Engineer: The target is a RelE/StbE family mRNA interferase toxin from a type II toxin-antitoxin system of Candidatus Collierbacteria. The site spans its N-terminal strand and neighboring helices, and the binder is a nanobody.

Target sequence: MKITLSSKAERQYKSLGKAVQIITTKRIRDLGNGERIQEKKLSGYKDIFRTRVGDYRLVYKKTSTEVFIVLIGHRREIYRLLKDLF

Starting nanobody: QVQLVESGGGLVQPGGSLRLSCAASGFTSRLKNYAWFRQAPGKEREGVSWLRISDGSITYVDSVKDRFTISRHNANNTVYLQMNMLKPEDTAIYYCAAVSSDGYFTAAFLYEYWGQGTQVTVSS

Backbone model:
Amino acid sequence: MKITLSSKAERQYKSLGKAVQIITTKRIRDLGNGERIQEKKLSGYKDIFRTRVGDYRLVYKKTSTEVFIVLIGHRREIYRLLKDLF
Amino acid sequence: QVQLVESGGGLVQPGGSLRLSCAASGFTSRLKNYAWFRQAPGKEREGVSWLRISDGSITYVDSVKDRFTISRHNANNTVYLQMNMLKPEDTAIYYCAAVSSDGYFTAAFLYEYWGQGTQVTVSS
């Protein structure tokens, strides 16, 4: 599974506290490795999912061959950030 | 424990060639991905080439496509970057990186093991 990040997600990753970065990094590696993770499909989008990293959410588009990390954001802000993109 | 050591950097004229080596030692059987990254003065580190061991998939950043070739020699646990038709903009410190997770990762923060880097300077 190919993993790429949006420019925004890369900046968001850099701003995370170190403990959250470690968990986020492991979650992203698990997605690339094809590991099953606890995820929710976002309504209104066919291939867009989110998974939990503490109080943060990792939002990604997933196809058969690729995972594109769209956003990493606090649970309170993630819904608003998604609206701004779609 | 894995260690990566790069070699083969140096000063070369534009149009020249260099071959970088990344010798891996330690628990290398766990490594699933190798990559070359580079960092030019005053710039962010960028990916150059990626190699996935499980299926042999290879990717290059567009700026080096058709000039650079990544390869791996299984017998000596060494990954190579053949750099041809070198340009001044290729001047950078080149880093070898590896990760034990099987996937296809382009972002540097997803890589676990890093070499010390080798300087490549392309100047007339």

How do they meet?

Analyst: All structures and outcomes here are computed, not measured. Numbering is sequential, not by an antibody scheme.

In the binder's CDR3 loop, Tyr104 pairs its backbone with target Met1 and Ile3. Phe105, Phe109 and Leu110 cover a patch including target Ile3, Leu5, Tyr13 and Ile28. Binder Glu112 and framework Glu44 form salt bridges with target Arg29 and Lys14, respectively.

Engineer: The first round combines Tyr104Ser, at that backbone pairing, with Leu110Phe, where leucine rests on target Ile28. Does the variant enhance predicted binding?

Analyst: No, it greatly reduces predicted binding, and no reliable pose emerges. Phenylalanine may crowd the patch, but the substitutions cannot be judged separately.

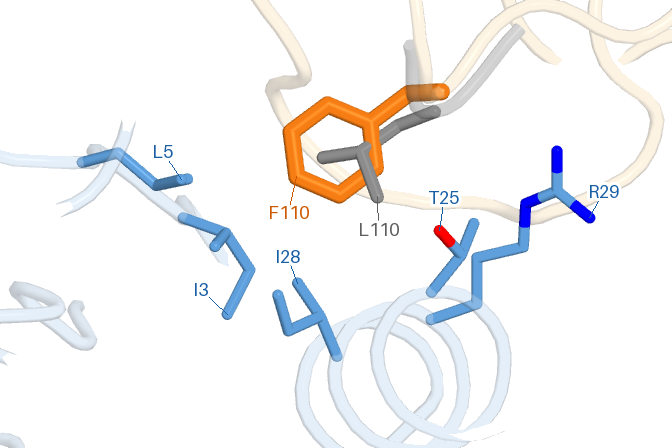
Leu110Phe near target Ile28 and Arg29, with the old side chain gray, the new one orange and target residues blue. Each close-up shows one of several predicted models, with close polar atoms joined by dashes; the text goes by what most predictions agree on, which may be fewer bonds.

Engineer: Binder Val99 grazes target Arg29, and Ser101 lies against it. Could you check whether Val99Leu with Ser101Tyr gives a stronger partner?

Analyst: Yes, a stronger predicted partner, and both carry forward. Leu99 packs against target Arg29, and Tyr101 against Lys26, Arg29 and Asn33, although binder Glu112 loses its salt bridge. The larger side chains probably cover the arginine better.

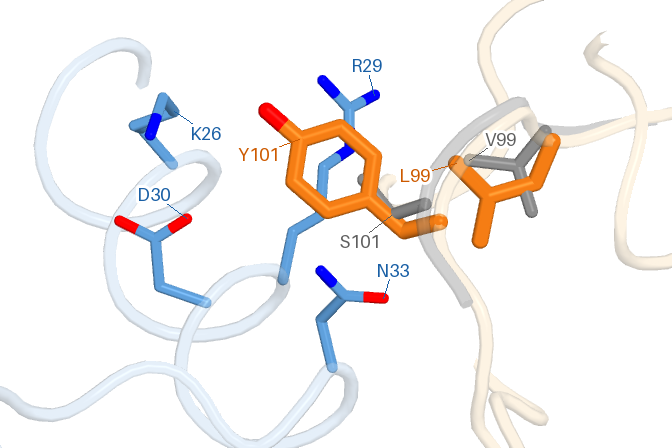
Val99Leu and Ser101Tyr beside target Lys26, Arg29 and Asn33.

Engineer: Binder Tyr111 only brushes target Arg29. True or false: relative to the best design so far, Tyr111Asp would favor binding.

Analyst: False; it is predicted to disfavor binding heavily, leaving the pose uncertain. With so little direct contact, the ring may instead support the loop's shape.

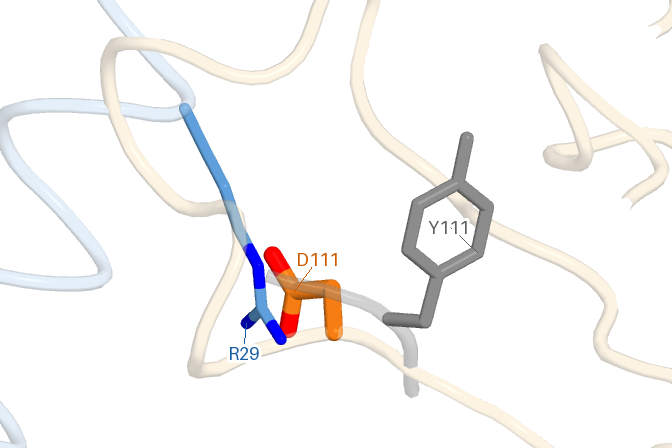
Tyr111Asp overlaid on the earlier pose, near target Arg29.

Engineer: At that same marginal contact, is Tyr111Phe a weaker or stronger partner?

Analyst: Stronger, the predictions suggest, so it stays. Phe111 still hardly reaches target Arg29, but binder Phe109 gains contact with target Thr25. Keeping the ring without its hydroxyl may let the loop settle better.

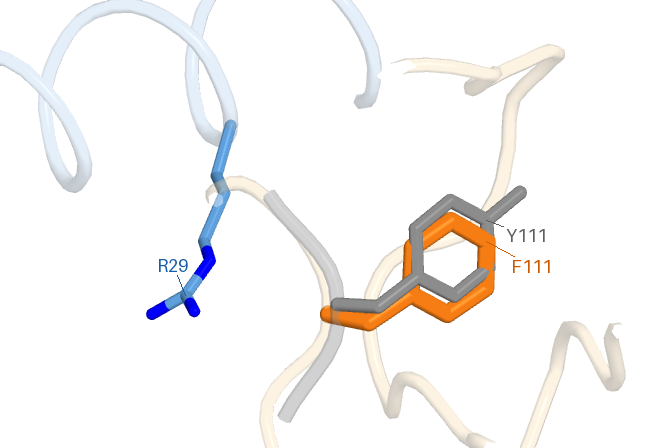
Tyr111Phe beside target Arg29.

Engineer: Binder Tyr101 covers target Lys26, Arg29 and Asn33, while Phe109 covers Leu5, Tyr13, Thr25 and Ile28. Give me a call on Tyr101Asp with Phe109Lys: keep, cut, or indifferent?

Analyst: Cut; predicted binding worsens sharply, with no dependable pose. Burying lysine in a hydrophobic patch is probably costly, though losing the tyrosine could also matter.

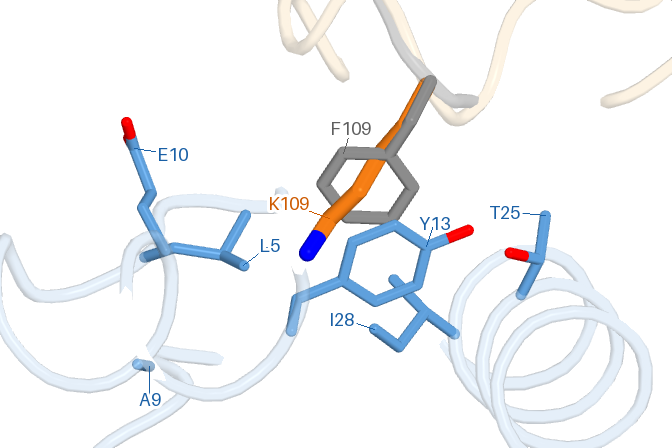
Phe109Lys overlaid on the earlier pose, among target Leu5, Tyr13, Thr25 and Ile28.

Engineer: Binder Arg30, in CDR1, has no lasting target contact. Classify binding after Arg30Ser as increased, decreased, or unchanged.

Analyst: Essentially unchanged in the prediction, so Arg30 remains. Serine makes no steady contact either, probably because the position lies outside the interface. Binder Phe109 loses target Thr25 without evident cost.

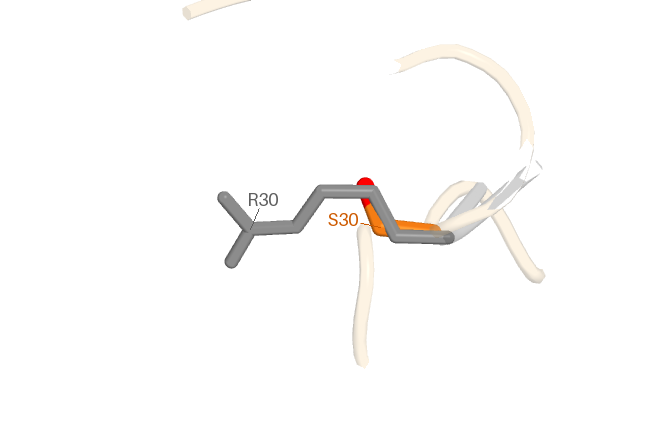
Arg30Ser, with no target residue close enough to draw.

Engineer: Tyr101Ile with Leu110His replaces the ring over target Arg29 and the leucine on target Ile28. Does that enhance binding?

Analyst: No, modelled binding falls steeply, and the nanobody has no clear placement. Polar histidine may suit the hydrophobic patch poorly, but its effect is not isolated.

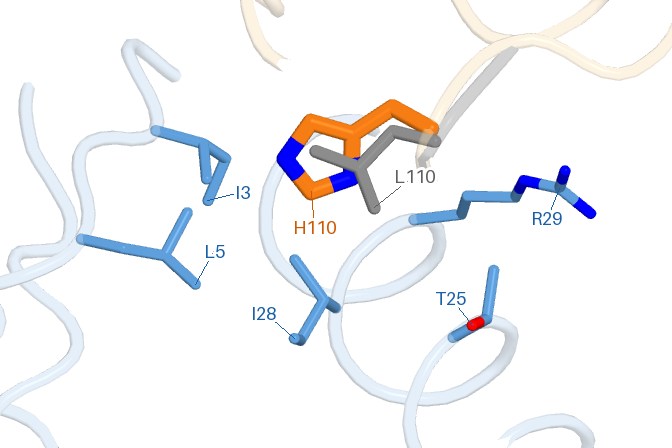
Leu110His overlaid on the earlier pose, near target Ile28 and Arg29.

Engineer: Binder Phe109 sits among target Leu5, Tyr13, Thr25 and Ile28. Could you check whether Phe109Tyr makes a stronger partner?

Analyst: No, a far weaker one is predicted. Tyr109 hydrogen-bonds to target Glu10 and keeps Leu5 and Tyr13, but leaves Thr25 and Ile28. Binder Glu44 also loses its salt bridge. The hydroxyl's need for a polar partner probably draws the ring out of its hydrophobic seat.

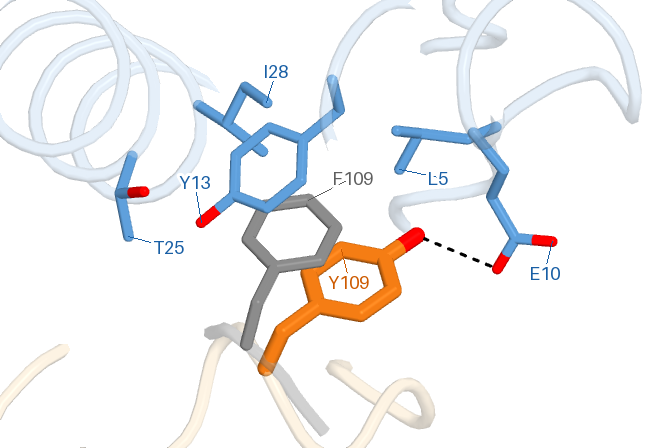
Phe109Tyr among target Leu5, Glu10, Tyr13, Thr25 and Ile28.

Engineer: Binder Leu99 leans on target Arg29. True or false: reverting it with Leu99Val would favor binding.

Analyst: False; it is expected to disfavor binding. Valine only skims the arginine, which suggests that leucine's extra reach contributes in its own right.

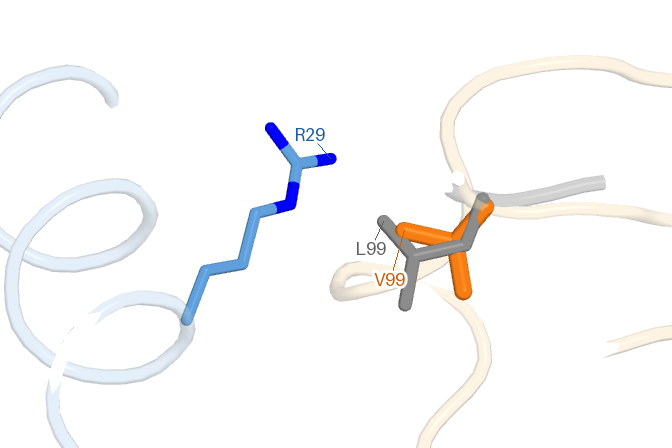
Leu99Val beside target Arg29.

Engineer: Tyr101Arg replaces the ring lying across target Lys26, Arg29 and Asn33. Is this partner weaker or stronger?

Analyst: Much weaker, as modelled. Arg101 still meets target Arg29 and forms a salt bridge with Asp30, but sits near the target's positive Lys26. Binder Phe109 also loses target Thr25. Repulsion and lost ring packing probably outweigh the new bridge.

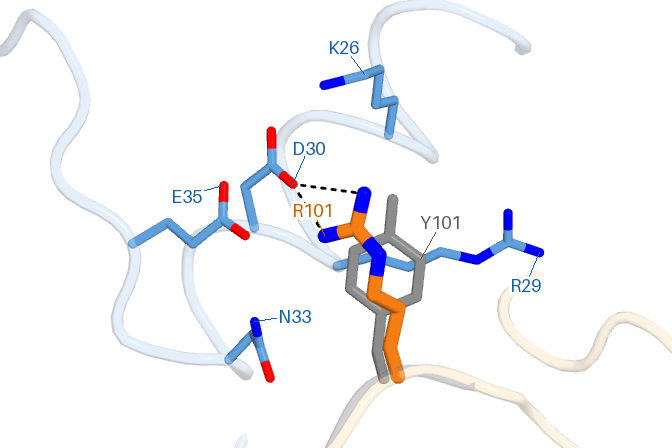
Tyr101Arg near target Lys26, Arg29, Asp30 and Asn33.

Engineer: Tyr101Asn with Leu110Ile changes that same ring and the leucine against target Ile28. Keep, cut, or indifferent?

Analyst: Cut; computed binding is far worse. Asn101 touches target Arg29 and hydrogen-bonds to its backbone, while Ile110 retains leucine's contacts. Binder Phe105 gains target Ile28, and Phe109 loses target Thr25. Reduced coverage at binder position 101 is a plausible cause, though isoleucine's branching could contribute.

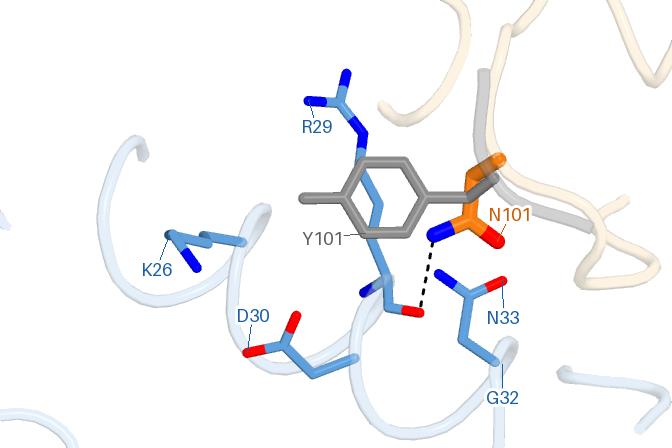
Tyr101Asn near target Lys26, Arg29 and Asn33.

Engineer: Binder Phe105 nestles against target Ile3, Arg29 and Gly32, while Phe111 grazes Arg29. How would you classify binding after Phe105Ile with Phe111Trp?

Analyst: Greatly decreased in the prediction, with no trustworthy pose. Isoleucine may fill the ring's space poorly, or tryptophan may be too bulky for the loop.

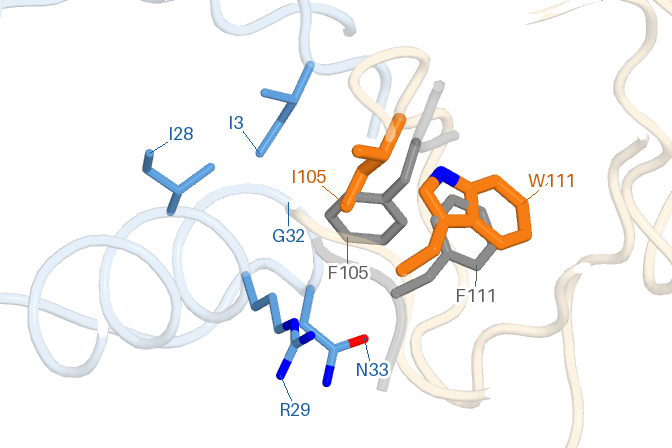
Phe105Ile and Phe111Trp with target Ile3, Arg29 and Gly32.

Engineer: This round pairs Tyr101Arg, over target Arg29, with Tyr104Phe, along target Met1, Lys2 and Ile3. Does it enhance binding?

Analyst: No, it sharply reduces predicted binding. Phe104 preserves the strand contacts, while Arg101 again bridges to target Asp30 close to Lys26. The arginine alone incurs a large loss, so it probably suffices to explain this one.

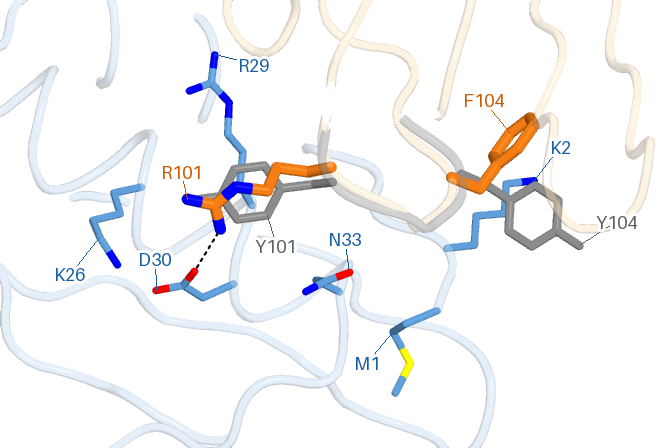
Tyr101Arg and Tyr104Phe with target Met1, Lys2, Lys26, Arg29 and Asp30.

Engineer: Binder Tyr104 pairs with the target strand and rests on its Lys2. Could you check whether Tyr104Arg gives a stronger partner?

Analyst: No, a roughly equivalent one is predicted, so tyrosine stays. Arg104 keeps the same contacts, and binder Gly103 adds a backbone hydrogen bond to target Asn33. Pairing through the backbone probably explains the tolerance, at least for a side chain long enough to lie along the lysine.

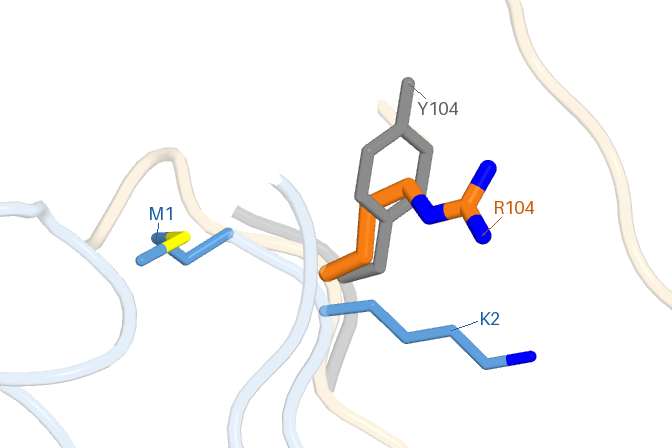
Tyr104Arg beside target Met1 and Lys2.

Engineer: Binder Leu99 contacts target Arg29, and Gly103 lightly touches target Met1 and Gly32. True or false: Leu99Gly with Gly103Asn would favor binding.

Analyst: False; it strongly disfavors modelled binding, and the pose is unresolved. Removing leucine sacrifices packing, and the loop may need glycine's flexibility at 103. Either could be responsible.

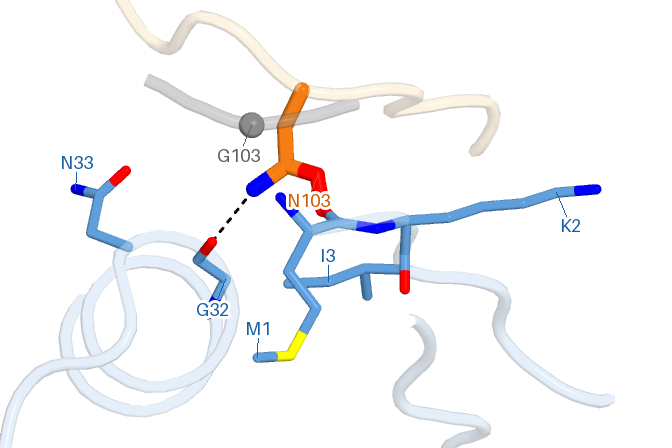
Gly103Asn near target Met1, Gly32 and Asn33.

Engineer: Binder Glu112 still lies against target Arg29, without its original salt bridge. Is Glu112Asn a weaker or stronger partner?

Analyst: Weaker, by prediction. Asparagine scarcely reaches the arginine, so glutamate's length, its negative charge, or both probably help.

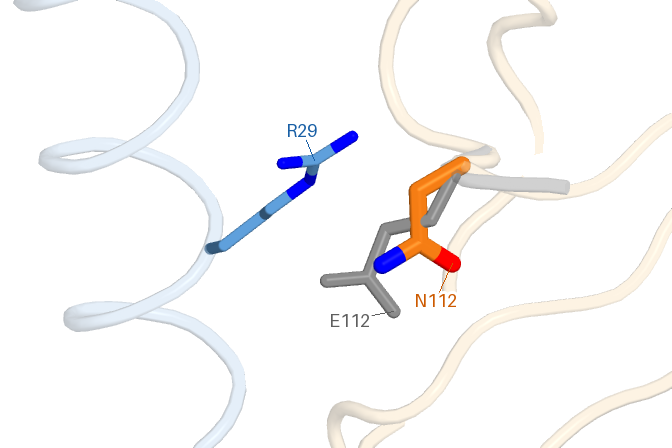
Glu112Asn beside target Arg29.

Engineer: Phe105Leu alone replaces the ring against target Ile3, Arg29 and Gly32. Keep, cut, or indifferent?

Analyst: Cut; expected binding drops severely, and no convincing pose remains. Hydrophobicity alone seems insufficient. A broad, flat ring probably fits the surface beside the target's glycine better.

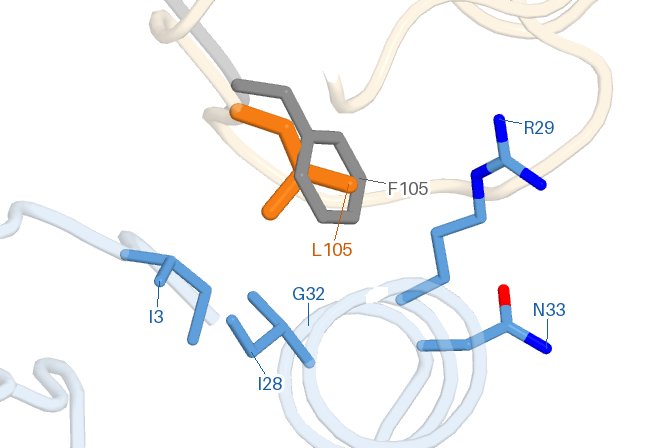
Phe105Leu among target Ile3, Arg29 and Gly32.

Engineer: Binder Asp102 hydrogen-bonds through its backbone to target Asn33. Is binding increased, decreased, or unchanged with Asp102Tyr?

Analyst: Decreased, according to the prediction. The backbone bond survives, so the contacts do not explain the loss.

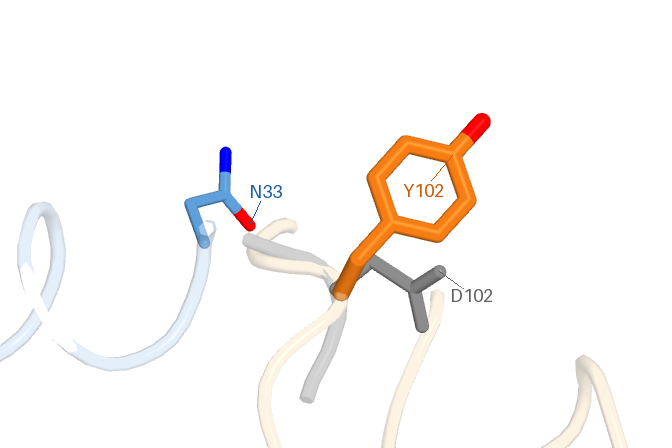
Asp102Tyr beside target Asn33.

Engineer: Binder Ala107 makes only glancing contact with target Leu5. Does Ala107Tyr enhance binding?

Analyst: Yes, it enhances predicted binding and is kept. Tyr107 lies against target Thr4, Leu5 and Glu10 and hydrogen-bonds to the Leu5 backbone. It probably fills space that alanine leaves empty, extending the interface along the strand.

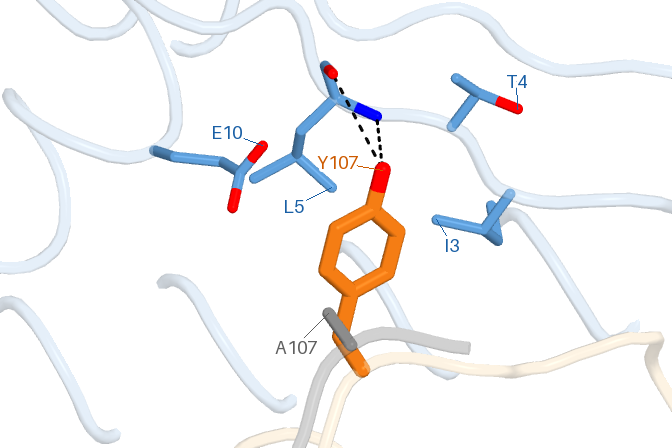
Ala107Tyr near target Thr4, Leu5 and Glu10.

Engineer: Which design is best overall?

Analyst: The one carrying Val99Leu, Ser101Tyr, Ala107Tyr and Tyr111Phe. It is predicted to be far better than the start, with a confidently modelled interface.

Final sequence: QVQLVESGGGLVQPGGSLRLSCAASGFTSRLKNYAWFRQAPGKEREGVSWLRISDGSITYVDSVKDRFTISRHNANNTVYLQMNMLKPEDTAIYYCAALSYDGYFTYAFLFEYWGQGTQVTVSS

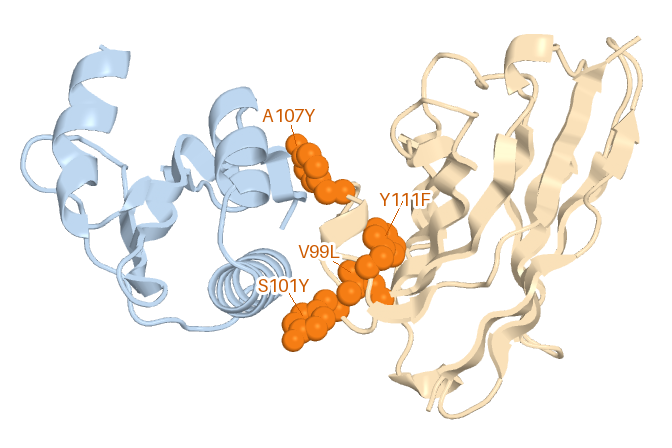
The final complex, with the target pale blue, the binder pale orange and the changed side chains as orange spheres.

Engineer: What does this target want from a binder?

Analyst: The predictions favor a CDR3 that pairs with the target's N-terminal strand and covers the adjacent hydrophobic patch. Binder position 104 supplies the backbone pairing and accepts tyrosine or arginine, while tyrosine at 107 extends the contact. Binder Phe105 and Phe109 supply closely fitting nonpolar rings. Leu110 sits alongside them, though its replacements only appear with other substitutions.

Around target Arg29, the predictions favor binder Leu99, Tyr101 and Glu112, with Asp102 nearby and Phe111 probably supporting the loop. They disfavor shortening binder residue 99 or 112, placing arginine at 101, removing the ring at 105 or 111, and adding a hydroxyl at 109. A new hydrogen bond or salt bridge appears to be a poor trade here when it costs existing packing.